Student: I have two sequences to work from. The target is the transcription activator RhaS from Marinomonas spartinae, perhaps only one domain of it: MGEGSVRVNQVPAVLTLPPVWQVSQVMSQTIMLVKRYIEENYRESINLDSLGGLVGLTRYSLAKQFRQQVGVSPYQYVCLVRIKNAQSLMKQGERPTDIASAVGFFDQSHLAKHFKRLCGVTPSQYREQFCKHV
The binder is a nanobody, and the starting design is: QVQLVETGGGLVQAGGSLRLSCATSGFNVRFYIGGWYRQAPGKERELVASIAVLGTTHYADSVKGRFTISRDNAKNTISLEMNSLKPDDTAVYYCNIEDWFDPSDQNWGQGTQVTVSS

Predicted starting complex, target first:
Amino acid sequence: MGEGSVRVNQVPAVLTLPPVWQVSQVMSQTIMLVKRYIEENYRESINLDSLGGLVGLTRYSLAKQFRQQVGVSPYQYVCLVRIKNAQSLMKQGERPTDIASAVGFFDQSHLAKHFKRLCGVTPSQYREQFCKHV
Amino acid sequence: QVQLVETGGGLVQAGGSLRLSCATSGFNVRFYIGGWYRQAPGKERELVASIAVLGTTHYADSVKGRFTISRDNAKNTISLEMNSLKPDDTAVYYCNIEDWFDPSDQNWGQGTQVTVSS
């Protein structure tokens, strides 16, 4: 009944390779490319039209497919990546006011809003709690 | 369809331990703020513990050092390990998830009763 212990894969001569990453790979590869582009280019200005242009999708189709496959919108993912890197820069001793531009946020207020939401503490609290080690 | 189901509640003697679990479906729990709240009879619902998207945790003073919140992304669950339980911990415990980007987008479980006898 689907446990597949005995003659598990009915026709063993047909598919010798694991069928794990087959058909959906085309769409997954499209979204994987966008995800990697964000991870490598988050410091730059990123918008949905530019991301869509990379892979031949409208911004609406990209946003929908990205959310379905990644779990958040492309914009939310950009914010996530920026905040993760902001944490790293803070641990290296960078000041919060210098970090906003370094990771691609428009200003410190924009960074602080997303930092609090994603990290659960303000940038100042994070530095005090997690960045005291020299 | 987002669903949250709490399990692990029950009756336990003071000093005992319980582990609450919140099974979530319809979203990736990795991208949400997770929380456990409780409401004792005649009291308002209060935050017990929360876990941010990036893993930072927060605890109410009354449970700090005794309770531990965690998230398992592979199982899509949020858990609360409760040790050194006291009668004052008796309450209905609710699992909550909140979209980090939109605070008005929250989801609640139906609650699980925890009763700590002296």
Which surface of the target does the binder cover?

Tutor: It covers a patch built mostly from helices. One part runs from V70, G71 and V72 through Y75 and Q76 to L80, I83 and K84. The other holds H114, R117, L118 and C119, with V121 just beyond. The patch is largely greasy, with positive charge at K84 and R117. The nanobody reaches it with all three of its binding loops, CDR1, CDR2 and CDR3. Residues are numbered straight along each chain. Every structure and every gain or loss we discuss is a computational estimate, not a measurement.

Student: The first round is Y32E/V53W. Y32 is in CDR1 and V53 in CDR2. What happens?

Tutor: Predicted affinity decreases sharply, so the starting design stays the best design so far. In it, V53 lies against the target's L118 and pairs with it backbone to backbone, while Y32 only grazes R67. The model can't place the variant reliably, so its new contacts are unknown. Perhaps the large W53 doesn't fit where the small valine sat, but the round can't separate the two substitutions.

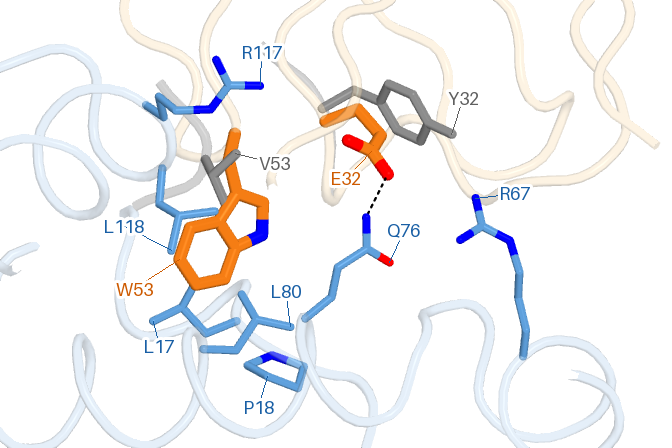
Close-up of V53W and Y32E, with the old side chains in gray, the new ones in orange and target residues including R67, R117 and L118 in blue. Here and below, any dashes link polar atoms that lie close in one sampled model; the text counts only contacts that most of the models share.

Student: Next is F31L/D102N, one change in CDR1 and one in CDR3.

Tutor: The pair is predicted to be harmful. F31 nestles against V70, G71, V72 and L80 of the target, and D102 sits at the edge near R117. No dependable pose comes back. Leucine offers less surface than phenylalanine and asparagine lacks aspartate's charge, so either change may contribute.

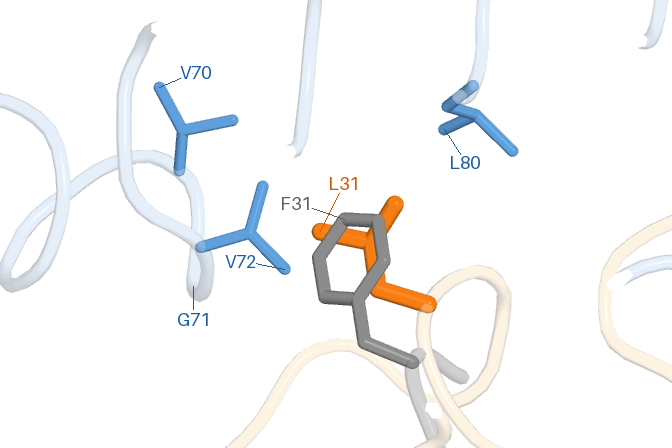
Close-up of F31L beside V70, G71, V72 and L80 of the target.

Student: What about H58K/F101L, in CDR2 and CDR3?

Tutor: Predicted affinity decreases. H58 has no steady contact in the best design so far, whereas F101 fills a space among the target's Y75, Q76 and H114. Losing that aromatic ring is a plausible cause, though the variant's pose is uncertain and K58 came along with it.

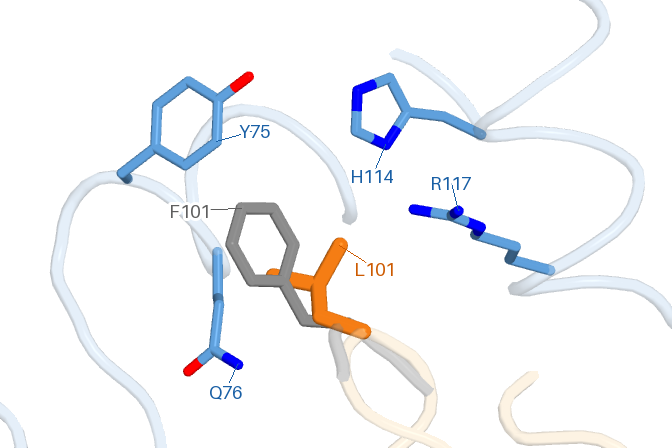
Close-up of F101L, with Y75, Q76, H114 and R117 of the target.

Student: The following round keeps F101L but pairs it with W100F, also in CDR3.

Tutor: This one is predicted to be harmful too. W100 rests on Q76 and L118, and its backbone hydrogen-bonds to R117. Both substitutions shrink neighboring greasy side chains, which probably costs contact area. The model settles on no trustworthy arrangement, so the loss can't be divided between them.

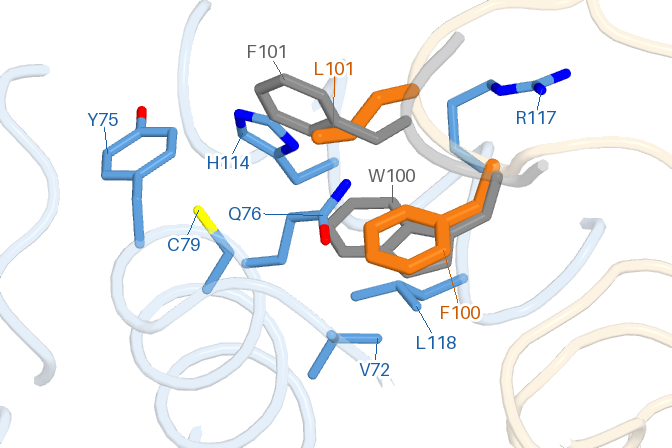
Close-up of W100F and F101L laid onto the earlier design's pose, near Y75, Q76, H114, R117 and L118 of the target.

Student: Now a single substitution, L54V in CDR2.

Tutor: Predicted affinity decreases, and here only one residue can be responsible. L54 reaches I83, K84, L118 and C119 of the target, and its backbone pairs with that of L118. Valine is just as greasy but shorter, so it likely fills the space less well. Its own pose is unclear.

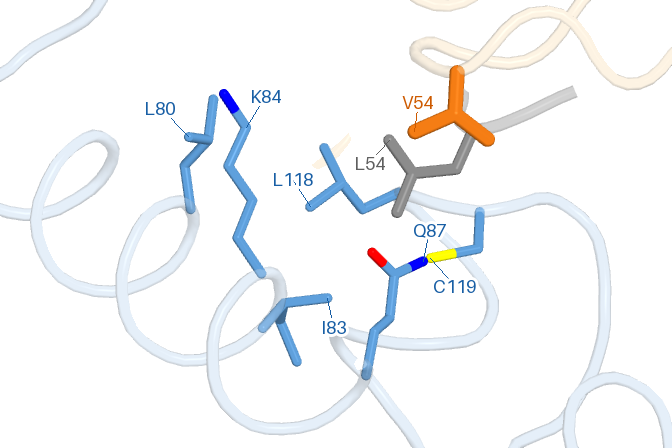
Close-up of L54V, with L80, I83, K84, Q87, L118 and C119 of the target.

Student: E98L is also a single change, this time in CDR3.

Tutor: It is predicted to be harmful. E98 forms a salt bridge with the target's R117. Leucine has no charge to offer, so the likeliest reason is the loss of that attraction, even though the variant can't be placed with confidence.

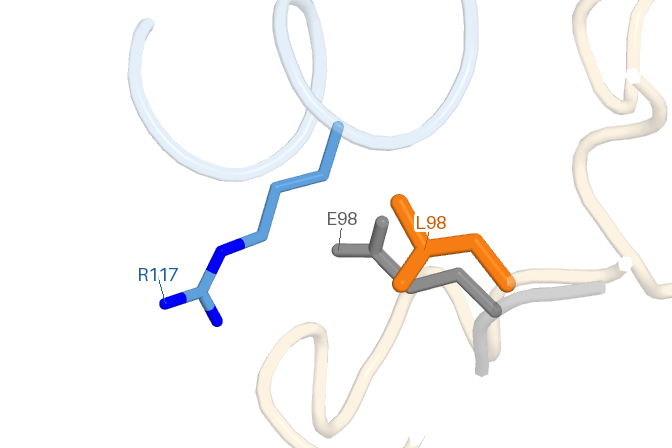
Close-up of E98L facing R117 of the target.

Student: Then I33W/P103W, which puts a tryptophan in CDR1 and another in CDR3.

Tutor: Predicted affinity decreases. P103 lies against the target's R117, and I33 only brushes the same residue. Two much bulkier side chains may crowd this spot, but without a reliable pose that stays a guess, and neither change is tested alone.

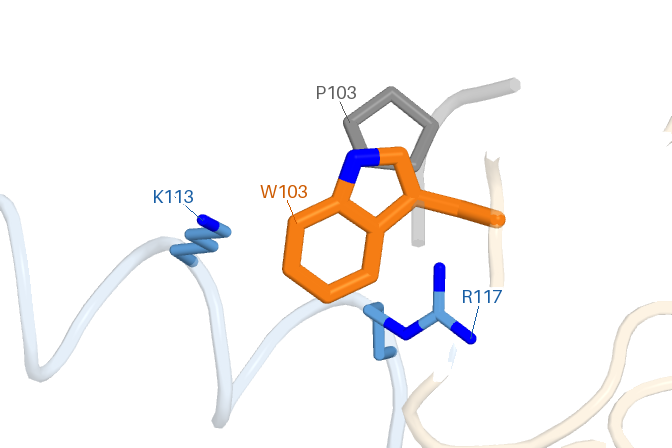
Close-up of P103W near K113 and R117 of the target.

Student: The next round is A52Y/F101M, in CDR2 and CDR3.

Tutor: Predicted affinity increases by a large margin, so both substitutions carry forward. A52 touched only C119, while Y52 spreads over L118, C119 and G120. M101 keeps Y75 and Q76 and trades H114 for C79. Nearby, T56 now lies against C119, and H58 packs against G120 and hydrogen-bonds to its backbone. The wider contact of Y52 probably helps, but the round doesn't show how much each change adds.

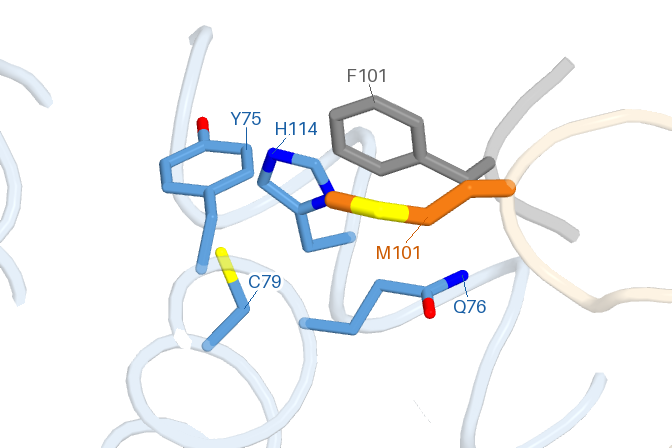
Close-up of F101M, with Y75, Q76, C79 and H114 of the target.

Student: On that new background comes L54R/H58K, both in CDR2.

Tutor: Predicted affinity decreases sharply, and the Y52/M101 design stays in place. L54 now also reaches L80 and Q87, and H58 has its new hold on G120. Both new side chains are positive, and R54 would sit near the target's K84, so repulsion is a reasonable suspicion. The variant has no settled pose.

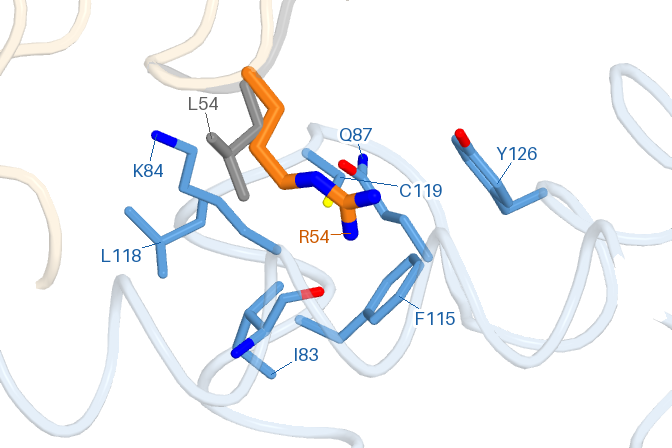
Close-up of L54R laid onto the earlier design's pose, near I83, K84, Q87, L118 and C119 of the target.

Student: What does F27W/Y52H do? F27 is in CDR1.

Tutor: It is predicted to be very harmful. F27 makes no steady contact with the target, while Y52 covers L118, C119 and G120. Histidine is smaller and more polar than tyrosine, so it may cover that patch less well. Again the pose is unreliable, and F27W can't be ruled out as a contributor.

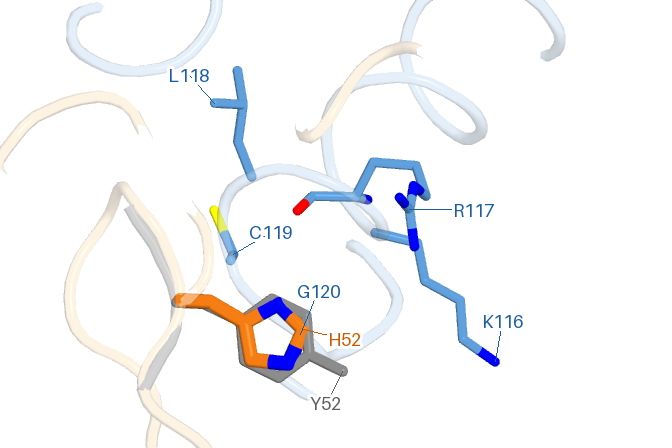
Close-up of Y52H laid onto the earlier design's pose, near K116, R117, L118, C119 and G120 of the target.

Student: Now W100F on its own.

Tutor: Predicted affinity decreases, and this time the model shows the variant clearly. W100 had packed against Q76, C79, H114, R117 and L118. F100 keeps only Q76 and L118, along with the backbone hydrogen bond to R117. The smaller ring apparently can't span the same area.

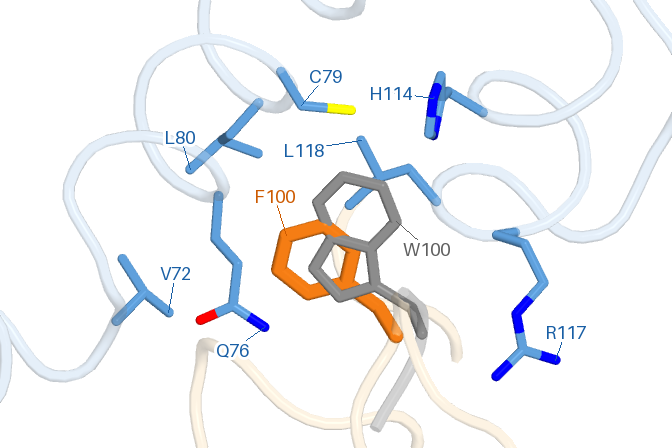
Close-up of W100F, with Q76, C79, L80, H114, R117 and L118 of the target.

Student: T56P/D99G touches CDR2 and CDR3 together.

Tutor: The pair is predicted to be harmful. T56's side chain hydrogen-bonds to the backbone of C119. P56 loses that bond, though it rests on C119, V121 and F130. D99 had a salt bridge with R67, a hydrogen bond to Q76 and a backbone hydrogen bond to R117, and G99 keeps none of them. H58 also loses its packing on G120, while the backbone of L54 gains a hydrogen bond to Q87. The lost polar contacts likely outweigh the gains, but the two changes aren't separated.

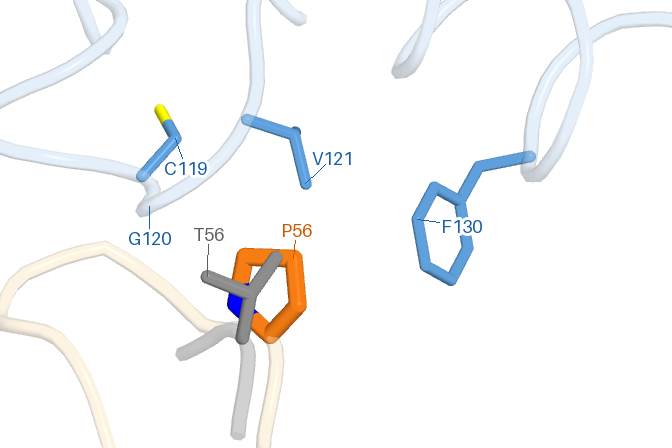
Close-up of T56P, with C119, G120, V121 and F130 of the target.

Student: And D102W/D105E, both in CDR3?

Tutor: Predicted affinity decreases. D102 grazes R117, and W102 grazes Q76 instead. Residue 105 has no steady contact before or after. W100, which isn't changed, stops packing against R117. Swapping a negative charge near R117 for a neutral ring may be part of the cause, but the contact changes are small.

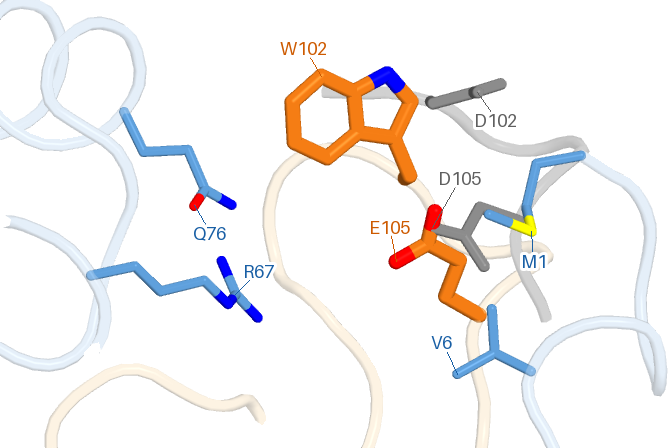
Close-up of D102W and D105E, with M1, V6, R67 and Q76 of the target.

Student: Y32E returns in the next round, joined to E98W.

Tutor: The combination is predicted to be very harmful. In the best design so far, Y32 hydrogen-bonds to R67 and E98 holds its salt bridge with R117. Tryptophan can't replace that charge pairing, which may explain much of the loss. An acid at 32 might seem suited to R67, yet both rounds containing it do badly, always with a partner change and never with a dependable pose.

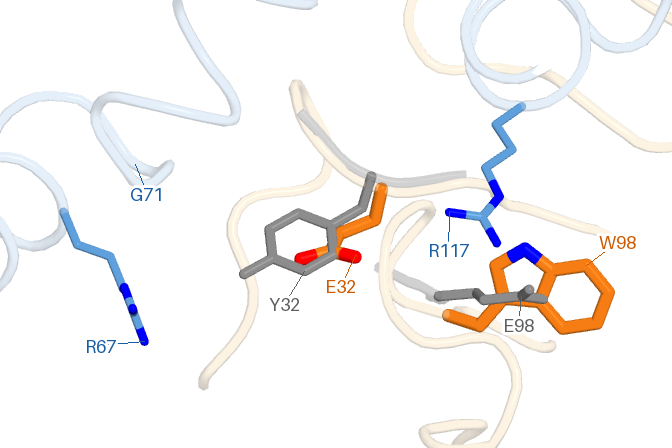
Close-up of Y32E and E98W, with R67, G71 and R117 of the target.

Student: F27Q/N28E stays within CDR1.

Tutor: Predicted affinity increases, and both substitutions carry forward. The contacts don't say why. Residue 27 has no steady contact in either version, and residue 28 only skims V70 in both.

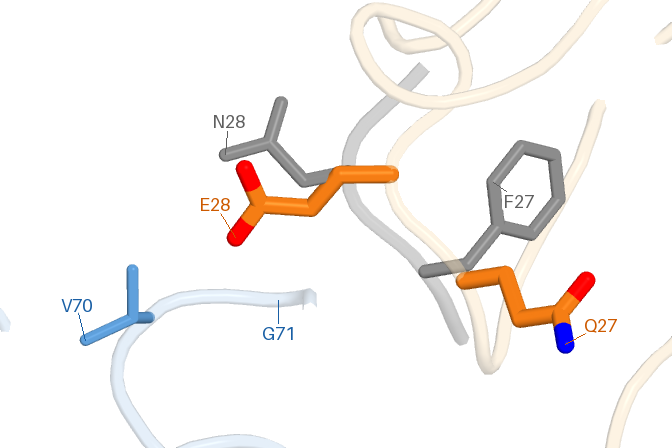
Close-up of N28E and F27Q near V70 and G71 of the target.

Student: Next, Y52R by itself.

Tutor: Predicted affinity decreases sharply. Y52 covers L118, C119 and G120, and arginine replaces its ring with a flexible, charged chain. The target has K116 and R117 close by, so added positive charge is probably unwelcome. The model finds no firm placement for it.

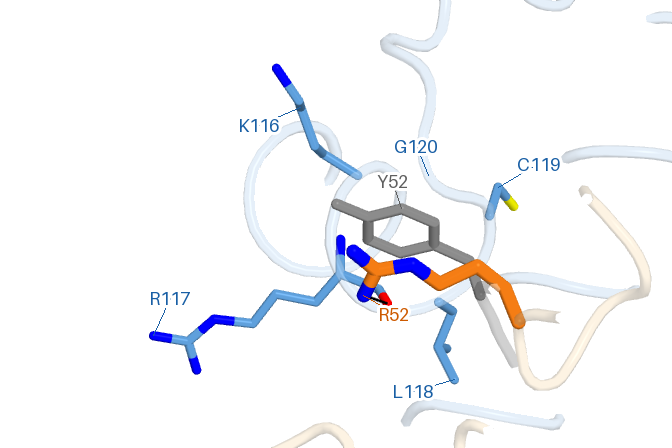
Close-up of Y52R, with K116, R117, L118, C119 and G120 of the target.

Student: Position 54 comes up again, as L54F alone.

Tutor: This substitution is predicted to be helpful, and F54 carries forward. It still packs against L80, I83, K84 and L118 and keeps the backbone pairing with L118, though it gives up C119. W100 gains contact with L80. A larger greasy side chain seems to suit this part of the target.

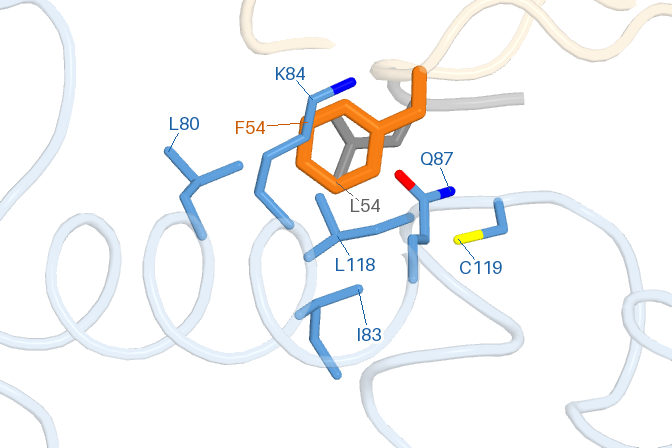
Close-up of L54F, with L80, I83, K84, Q87, L118 and C119 of the target.

Student: What about E28N/R30E, back in CDR1?

Tutor: The pair is predicted to be harmless, leaving affinity about the same, so it isn't adopted. N28 skims V70 just as E28 did, and residue 30 goes from a faint touch on V70 to no steady contact. Such weak contacts fit a neutral result.

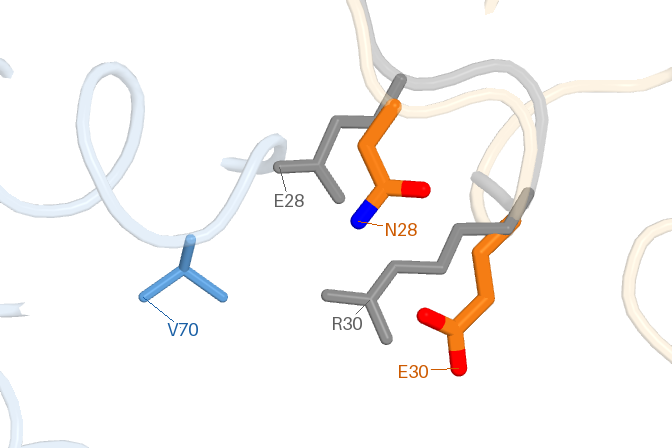
Close-up of E28N and R30E near V70 of the target.

Student: So which design comes out on top?

Tutor: The one carrying F27Q, N28E, A52Y, L54F and F101M, whose predicted affinity is far above the starting design's: QVQLVETGGGLVQAGGSLRLSCATSGQEVRFYIGGWYRQAPGKERELVASIYVFGTTHYADSVKGRFTISRDNAKNTISLEMNSLKPDDTAVYYCNIEDWMDPSDQNWGQGTQVTVSS

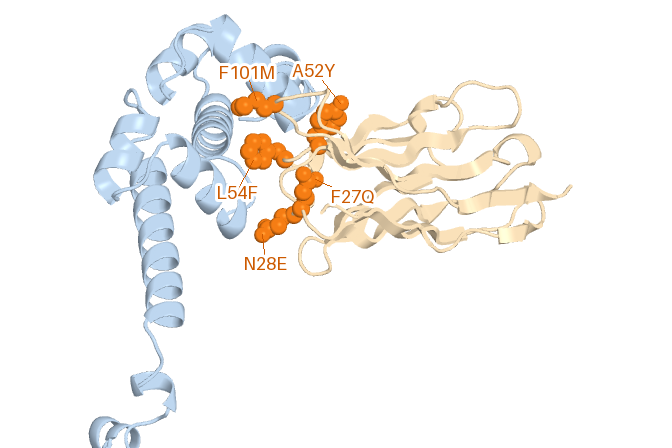
The whole final complex, with the target in pale blue, the binder in pale orange and the side chains that differ from the start as orange spheres.

Student: What does this target want from a binder?

Tutor: The predictions favor broad, greasy side chains at the center, framed by negative charge.

At 54, a large nonpolar side chain does best: phenylalanine beats leucine, valine falls short, and arginine fails in a paired round. At 52, tyrosine over L118, C119 and G120 looks valuable. Arginine there is strongly unfavorable, and histidine also does badly, though alongside another change. At 100, keep tryptophan, since phenylalanine alone loses contacts and predicted affinity. At 101, methionine belongs to a winning pair and leucine to two losing ones, so its own effect remains unproven.

For charge, keep E98 opposite R117. D99 makes good polar contacts with R67, Q76 and R117, and T56 bonds to the backbone of C119, but those two were only changed together. F31, Y32 and V53 are also best left alone, with less certainty, because they too were only tested in pairs.

Avoid adding positive charge near K84, K116 and R117, and avoid trimming the greasy core. The outer part of CDR1, at 27, 28 and 30, has more freedom, but its one gain has no visible explanation in the contacts. Whether any of these designs truly binds is still unknown.